Student: The starting design is an 86-residue minibinder against a VRR-NUC domain protein from Xylanimonas.

Target sequence: MNRDQYVAAVAKDMTERALQSQVEALMRETGWMFFHPADNRPNARGRVQSITAGYPDLHGVRRDREIYIELKRQNGRVSDAQKTWLHALEALGHEVHVFRPDDLLSGRILAALTGRITTETKD

Starting binder: MSRKFRRFLEKVKENKAARIFLLLYRFGLPILYEDYLKYGGTDDEADEFLDDFKDDVNKFYDDNEDNMDDDFKEKIEELRDFLDED

Backbone model:
């Protein structure tokens, strides 16, 4: 198995929970304070226990930045409720991302967490 | 698994900065070594991944140095030094 095949296989198999654990570890190491809302997946009775359906998975703050992150499996869909939240936050000028396993494995997530304040980025 | 790659992983588990970059090899493959073996990695492929990891860390440093906070930059510089020892 070559490197590209291995990376694709890992990305395809990575669960959202595993991705979240890795992203939280990166946020801790790059100096972020962050909050993960309570699990809003349906319980045994099919009910969502979150009071805010579609709210992003992670909200992070650092002295110079604030960020909202939605996490998905490689081929996971962003729900309409999630899109509504992300669009509203972006319209207010907040930095928002949807990250997937290939964003982790490519280094895009680390670059985003390390990088400049988004208000200065034009490229 | 090659002895070089296994020794590298043992050293990395003790170095917090190295663990961050192993989590992030392309970005995470070496720290996910259980998954690597699951996908049928060979000793030659493992040594190649280690060389690629060195290159990726150097490229990441060159691309992002100006945006790193001082504590994280120091960790990355320590990782670069560690990788150059081998």
């Amino acid at each position: 198995m070559n490197r590209d095949q291995y990376v694709a296989a890992v990305a395809k198999d990575m669960t959202e929970r595993a991705l979240q654990s890795q992203v939280e570890a990166l946020m801790r190491e790059t100096g972020w304070m962050f909050f993960h809302p309570a699990d809003n997946r349906p319980n045994a009775r099919g009910r969502v226990q979150s009071i805010t359906a579609g709210y992003p998975d992670l909200h992070g703050v650092r002295r110079d930045r604030e960020i909202y992150i939605e996490l998905k499996r490689q081929n996971g869909r962003v729900s309409d409720a999630q899109k509504t939240w992300l669009h509203a936050l972006e319209a207010l000028g907040h930095e928002v991302h949807v990250f997937r396993p290939d964003d982790l494995l490519s280094g895009r997530i680390l670059a985003a967490l390390t990088g400049r304040i988004t208000t200065e980025t034009k490229d | 698994m090659s002895r070089k790659f296994r020794r590298f992983l043992e050293k990395v588990k003790e170095n917090k900065a190295a663990r961050i970059f192993l989590l992030l090899y392309r970005f995470g493959l070496p720290i996910l070594y259980e998954d690597y073996l699951k996908y049928g990695g060979t000793d030659d492929e493992a040594d190649e991944f280690l060389d690629d990891f060195k290159d990726d860390v150097n490229k990441f440093y060159d691309d992002n140095e100006d945006n790193m906070d001082d504590d994280f930059k120091e960790k990355i510089e320590e990782l670069r030094d560690f990788l150059d020892e081998d």

How does it sit?

Tutor: Binder Y36, Y39, E45, F49 and D52 gather around the target's N-terminal helix. Binder F60 and F72 cover a patch around target L110 and T114, and binder K75 forms a salt bridge with target E29. All structures and binding changes here are computed, with no measurement to confirm them.

Student: The opening round tries L29→V, in a binder loop that grazes target L105. What happens?

Tutor: It is predicted to be neutral, so the start remains the incumbent, our best design so far. Valine makes no lasting contact, suggesting that leucine's touch matters little here.

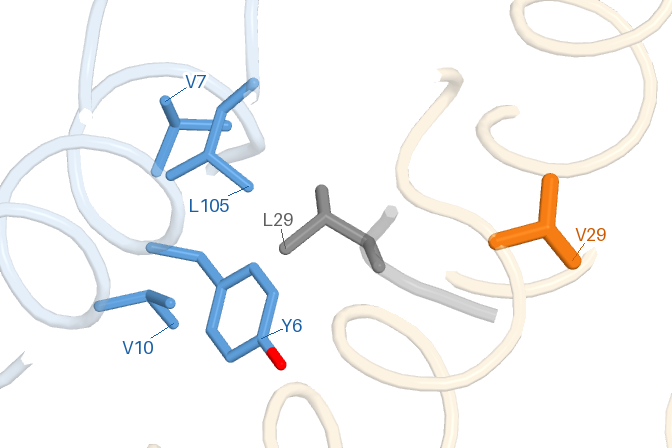
L29→V beside target Y6, V7, V10 and L105, with the old side chain gray, the new one orange and target residues blue. Each close-up shows one of several predicted models, with close polar atoms joined by dashes; the description keeps to bonds found in a majority of the models.

Student: What about R26→K with L29→F? The old residues brush target L104 and L105, respectively.

Tutor: Predicted binding is about the same. Lysine has no stable partner, and phenylalanine still only skims L105.

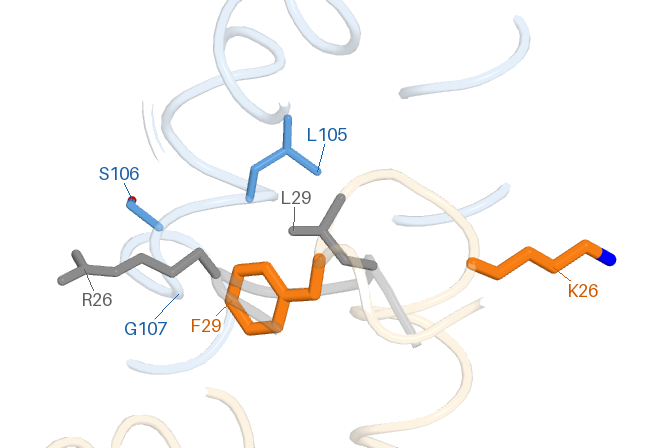
R26→K and L29→F near target L105, S106 and G107, with the old binder laid onto the new pose.

Student: Binder E45 rests against target M1 and hydrogen-bonds to its backbone. How does E45→D fare?

Tutor: The predicted effect is neutral. The shorter aspartate hardly reaches M1, so that bond seems dispensable.

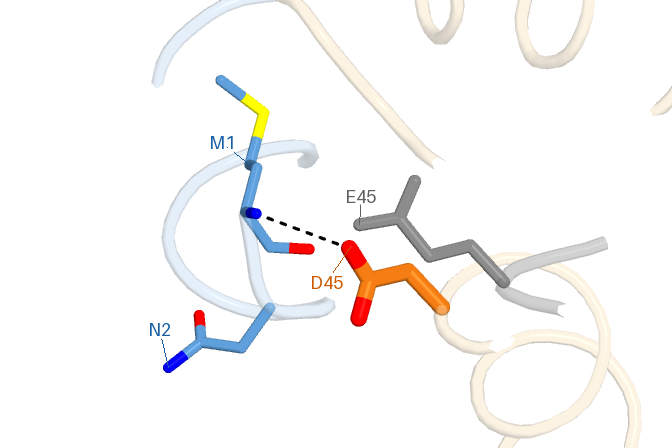
E45→D beside target M1 and N2.

Student: And F60→K, where the ring lies on target L110, A111 and T114?

Tutor: That is a predicted loss. The variant cannot be placed reliably, but a charged side chain probably suits this largely nonpolar patch poorly.

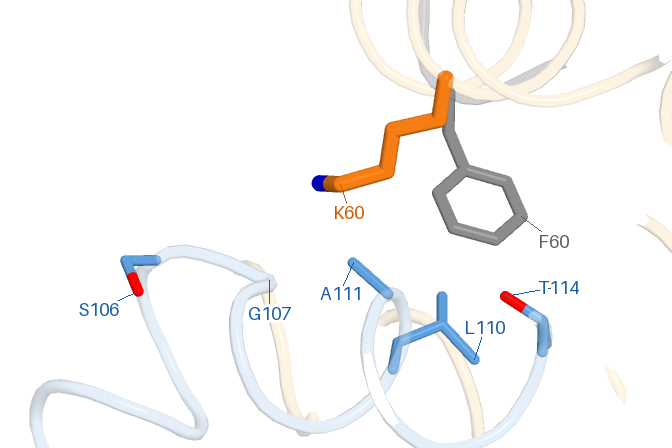
F60→K with target S106, G107, L110, A111 and T114.

Student: This round pairs L23→I with D69→E. Binder L23 has no steady partner, and D69 grazes target T30.

Tutor: The pair is predicted to bind better and becomes the incumbent. E69 forms a salt bridge with target R62 and meets T114 through packing and a backbone hydrogen bond, despite the like charge of target D64 nearby. I23 just brushes target Q22.

The pose also shifts, engaging binder helix 2: its R19 pairs with target E29, and its I20 and L24 settle on target L110 and L104. Binder Y36 and Y39 stop packing against target Y6. Glutamate's extra reach may help, but neither replacement can be credited alone.

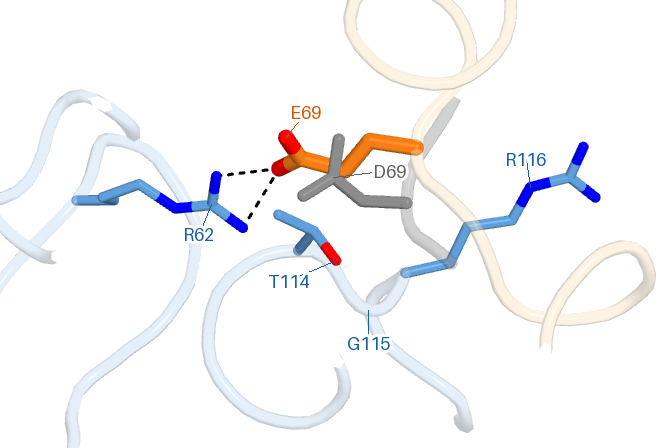
D69→E with target R62, T114, G115 and R116, with the old binder laid onto the new pose.

Student: Binder M68, in a loop, hydrogen-bonds through its backbone to target R116. What does M68→D do?

Tutor: The modelled interface deteriorates sharply, leaving no trustworthy pose. Aspartate could make the same backbone bond, so that contact does not explain the loss.

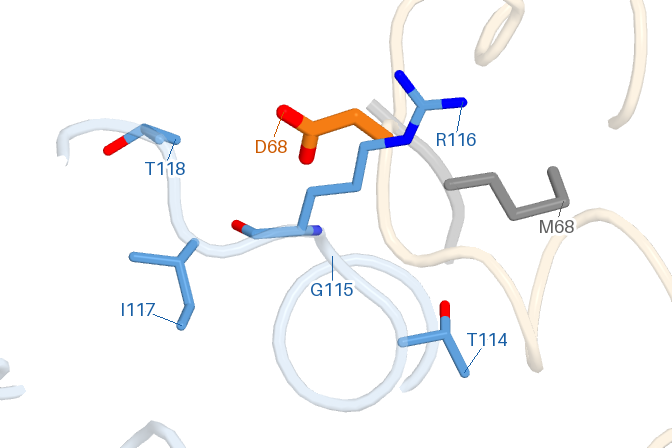
M68→D laid onto the earlier design's pose, near target T114, G115, R116, I117 and T118.

Student: What about F21→D, in helix 2, where the ring touches target L110?

Tutor: It is predicted to be deleterious. Aspartate makes no lasting contact, the pose moves, and binder I20 and L24 leave target L110 and L104. The hydrophobic ring probably helps seat this helix.

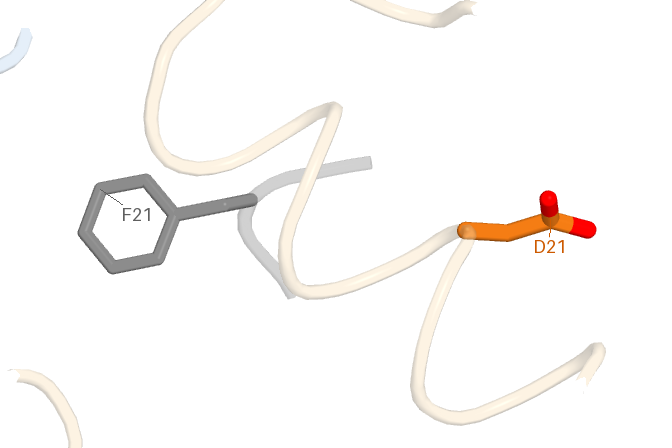
F21→D with the old binder laid onto the new pose and no target residue close enough to draw.

Student: And F60→M with F72→M? Both rings touch target L110, with F60 also on A111 and F72 on T114.

Tutor: The predicted effect is strongly negative, and no reliable placement emerges. Flexible methionines may fill the patch less well than rigid rings, though their separate effects are unknown.

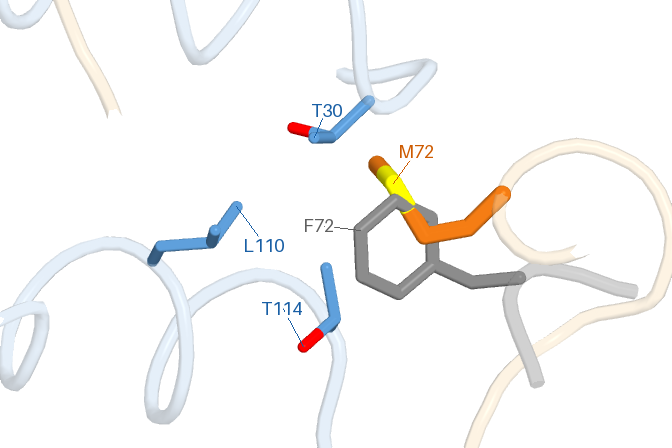
F72→M with target T30, L110 and T114.

Student: Binder G28, in helix 2, lightly touches target Y6 and L105. What follows from G28→L?

Tutor: A predicted gain, and it is carried forward. The backbone of L28 hydrogen-bonds to target Y6. Leucine favors a helix more than glycine does, which may steady that bond, and it offers a nonpolar side chain to a nonpolar neighborhood.

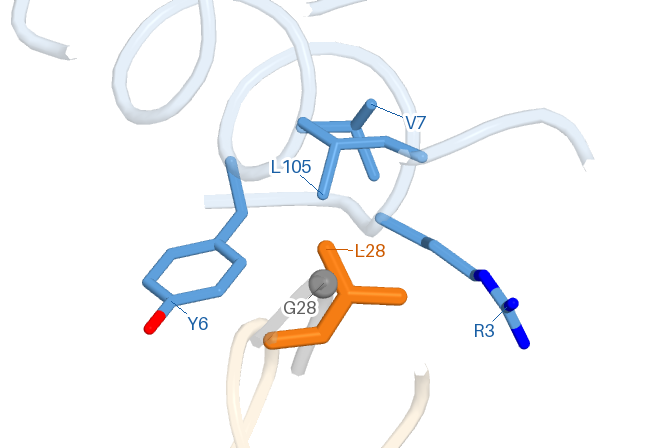
G28→L with target R3, Y6, V7 and L105.

Student: How about D84→E, in helix 5, with no regular target contact?

Tutor: Predicted binding hardly moves, and the incumbent stays. Glutamate likewise finds no partner.

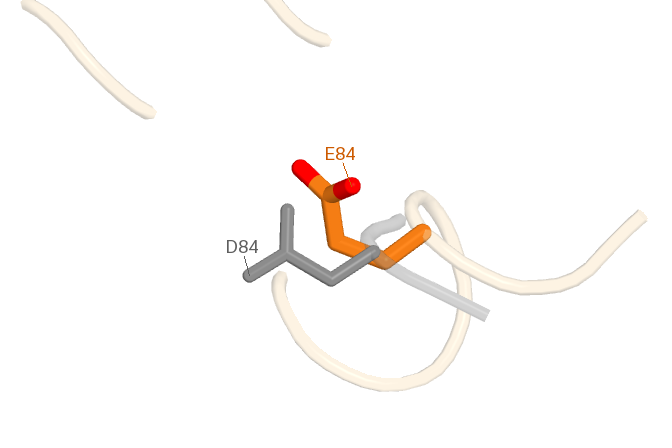
D84→E, with no target residue close enough to draw.

Student: Binder L24 lies against target L26, L104 and L110. What does L24→T do?

Tutor: The modelled interface improves, giving a new incumbent. Threonine keeps only L104, but binder I23 gains a backbone hydrogen bond to target Q22 and packing against Q22 and A25. Binder F27 loses target L105. A smaller side chain may let helix 2 settle more favorably.

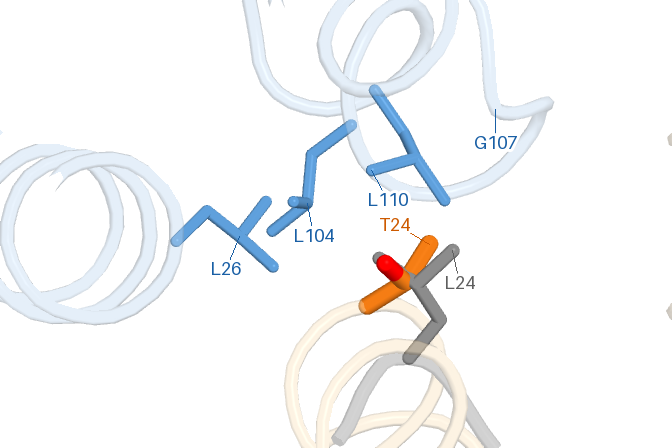
L24→T with target L26, L104, G107 and L110.

Student: Binder R26 now hydrogen-bonds to target Q22. What about R26→K alone?

Tutor: It is predicted to bind worse. Lysine scarcely reaches Q22, and binder I23 loses its bond there too. Arginine's longer reach and forked tip seem to matter now, whereas in the earlier neutral pairing it had no such bond to lose.

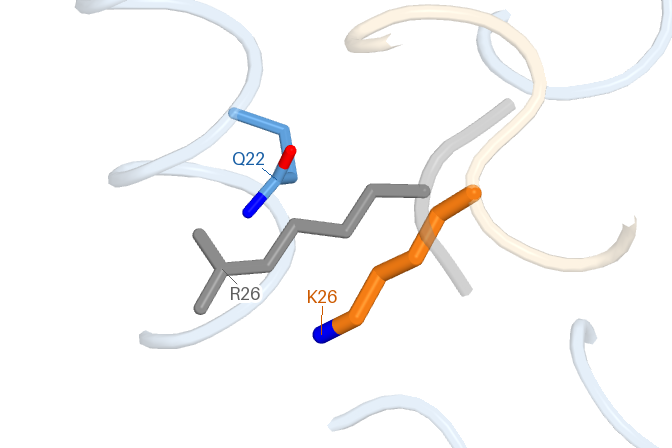
R26→K beside target Q22.

Student: And D55→E, at a helix 4 position without a steady target partner?

Tutor: It is predicted to be neutral and is not kept. The charge is unchanged, and no lasting contact appears.

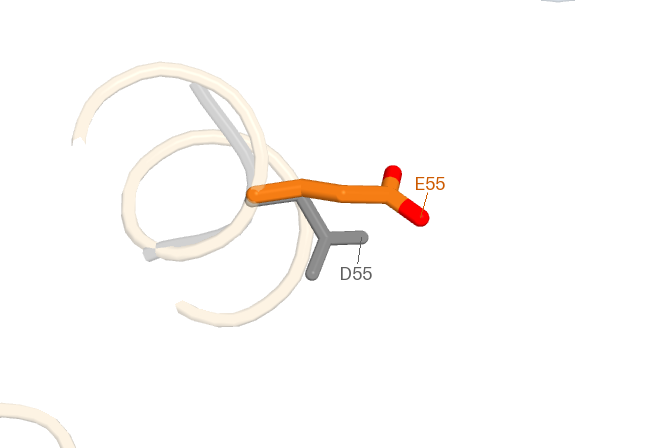
D55→E, with no target residue near enough to show.

Student: This round tries T24→F, where threonine touches target L104.

Tutor: The predicted effect is negative. Phenylalanine reaches target L26, L104 and L110, as leucine did, while binder I23 loses its bond and packing with target Q22. Both larger residues fit the idea that bulk here costs a neighbor its contacts.

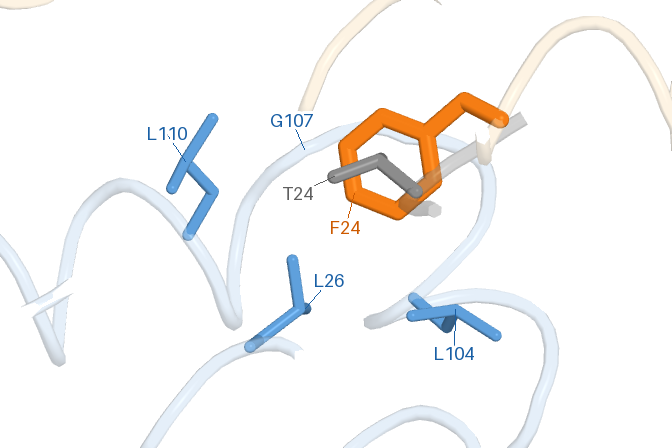
T24→F with target L26, L104, G107 and L110.

Student: What of I23→L with R26→E? Both old residues hydrogen-bond to target Q22, and I23 also nestles against target Q22, A25 and L26.

Tutor: Together they bring a predicted loss. Both hydrogen bonds survive, but L23 no longer packs against Q22. The altered shape, the reversed charge or both could be responsible.

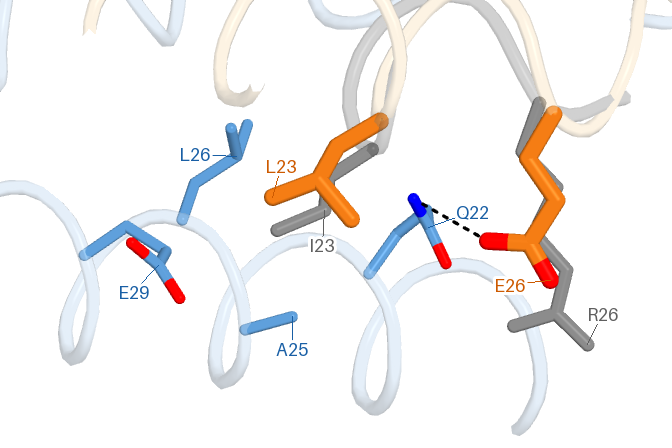
I23→L and R26→E with target Q22, A25, L26 and E29.

Student: Binder L29 now grazes target Y6. How does L29→I fare?

Tutor: It is predicted to bind far worse. Isoleucine holds no contact, and binder I23 loses its bond to target Q22. The contacts do not explain so large a loss. Valine, similarly branched, was tolerated in the starting design, so the sensitivity may depend on the newer pose.

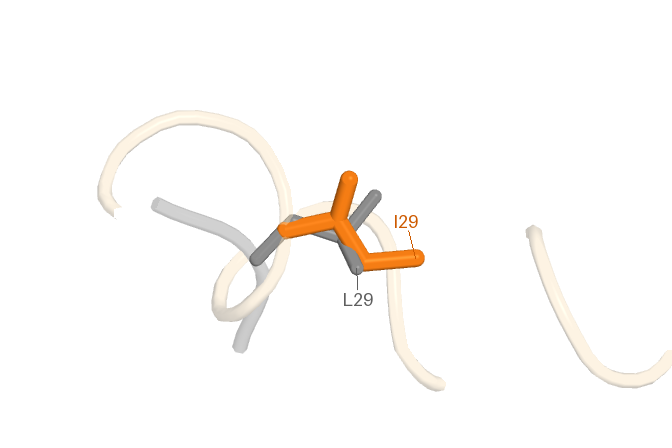
L29→I, with no target residue close enough to draw.

Student: And R26→K with F27→Y? Binder R26 bonds to target Q22, while F27 rests on target M14, A18 and Q22.

Tutor: The modelled interface deteriorates. Tyrosine hydrogen-bonds to Q22 and touches target V10, M14 and L105, but lysine disengages, and binder I23 and L28 lose their backbone bonds to the target. R26→K alone is already predicted to be deleterious, so tyrosine's own effect is unclear.

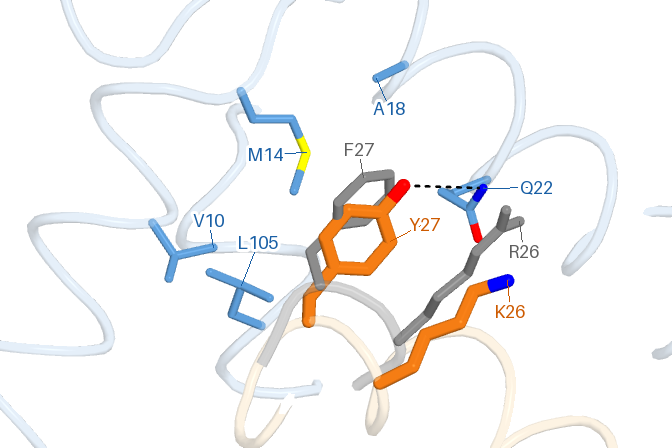
F27→Y and R26→K with target V10, M14, A18, Q22 and L105.

Student: Which design comes out best overall?

Tutor: The incumbent carrying L23→I, L24→T, G28→L and D69→E. It is predicted to bind far better than the start, with a confidently modelled interface.

Final binder: MSRKFRRFLEKVKENKAARIFLITYRFLLPILYEDYLKYGGTDDEADEFLDDFKDDVNKFYDDNEDNMEDDFKEKIEELRDFLDED

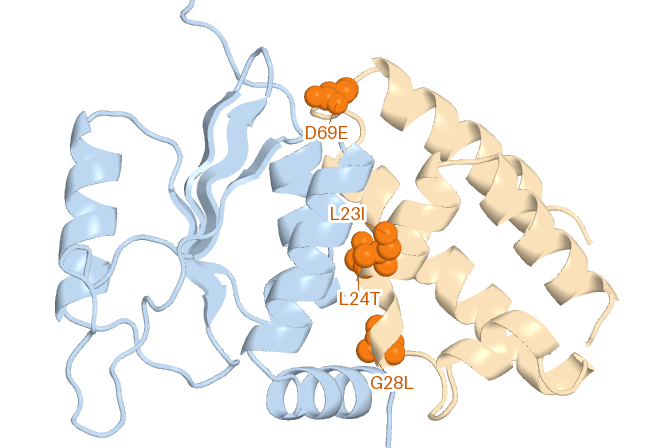
The whole final complex, with the target pale blue, the binder pale orange and side chains that differ from the start as orange spheres.

Student: So what does this target want from a binder?

Tutor: The predictions favor an interface built on binder helix 2. Its hydrophobic I20 and F21 meet target L110, I23 lies on target Q22, A25 and L26, F27 covers target M14 and A18, and L28 fits against target Y6, V7, V10 and L105. They also favor a small residue such as threonine at binder position 24 and arginine at 26, with target Q22 held by both that arginine and the I23 backbone.

Elsewhere, they favor aromatic rings at binder 60 and 72, around target L110. Salt bridges complete the modelled site, joining binder R19 to target E29, binder D52 and D56 to target R3, binder E69 to target R62, and binder D70 to target R116.

On the binder, the predictions argue against aspartate at 21 or 68, lysine at 26 or 60, bulk at 24, isoleucine at 29, and methionines at 60 and 72 together. Swapping one acid for another at 45, 55 or 84 brings no predicted gain.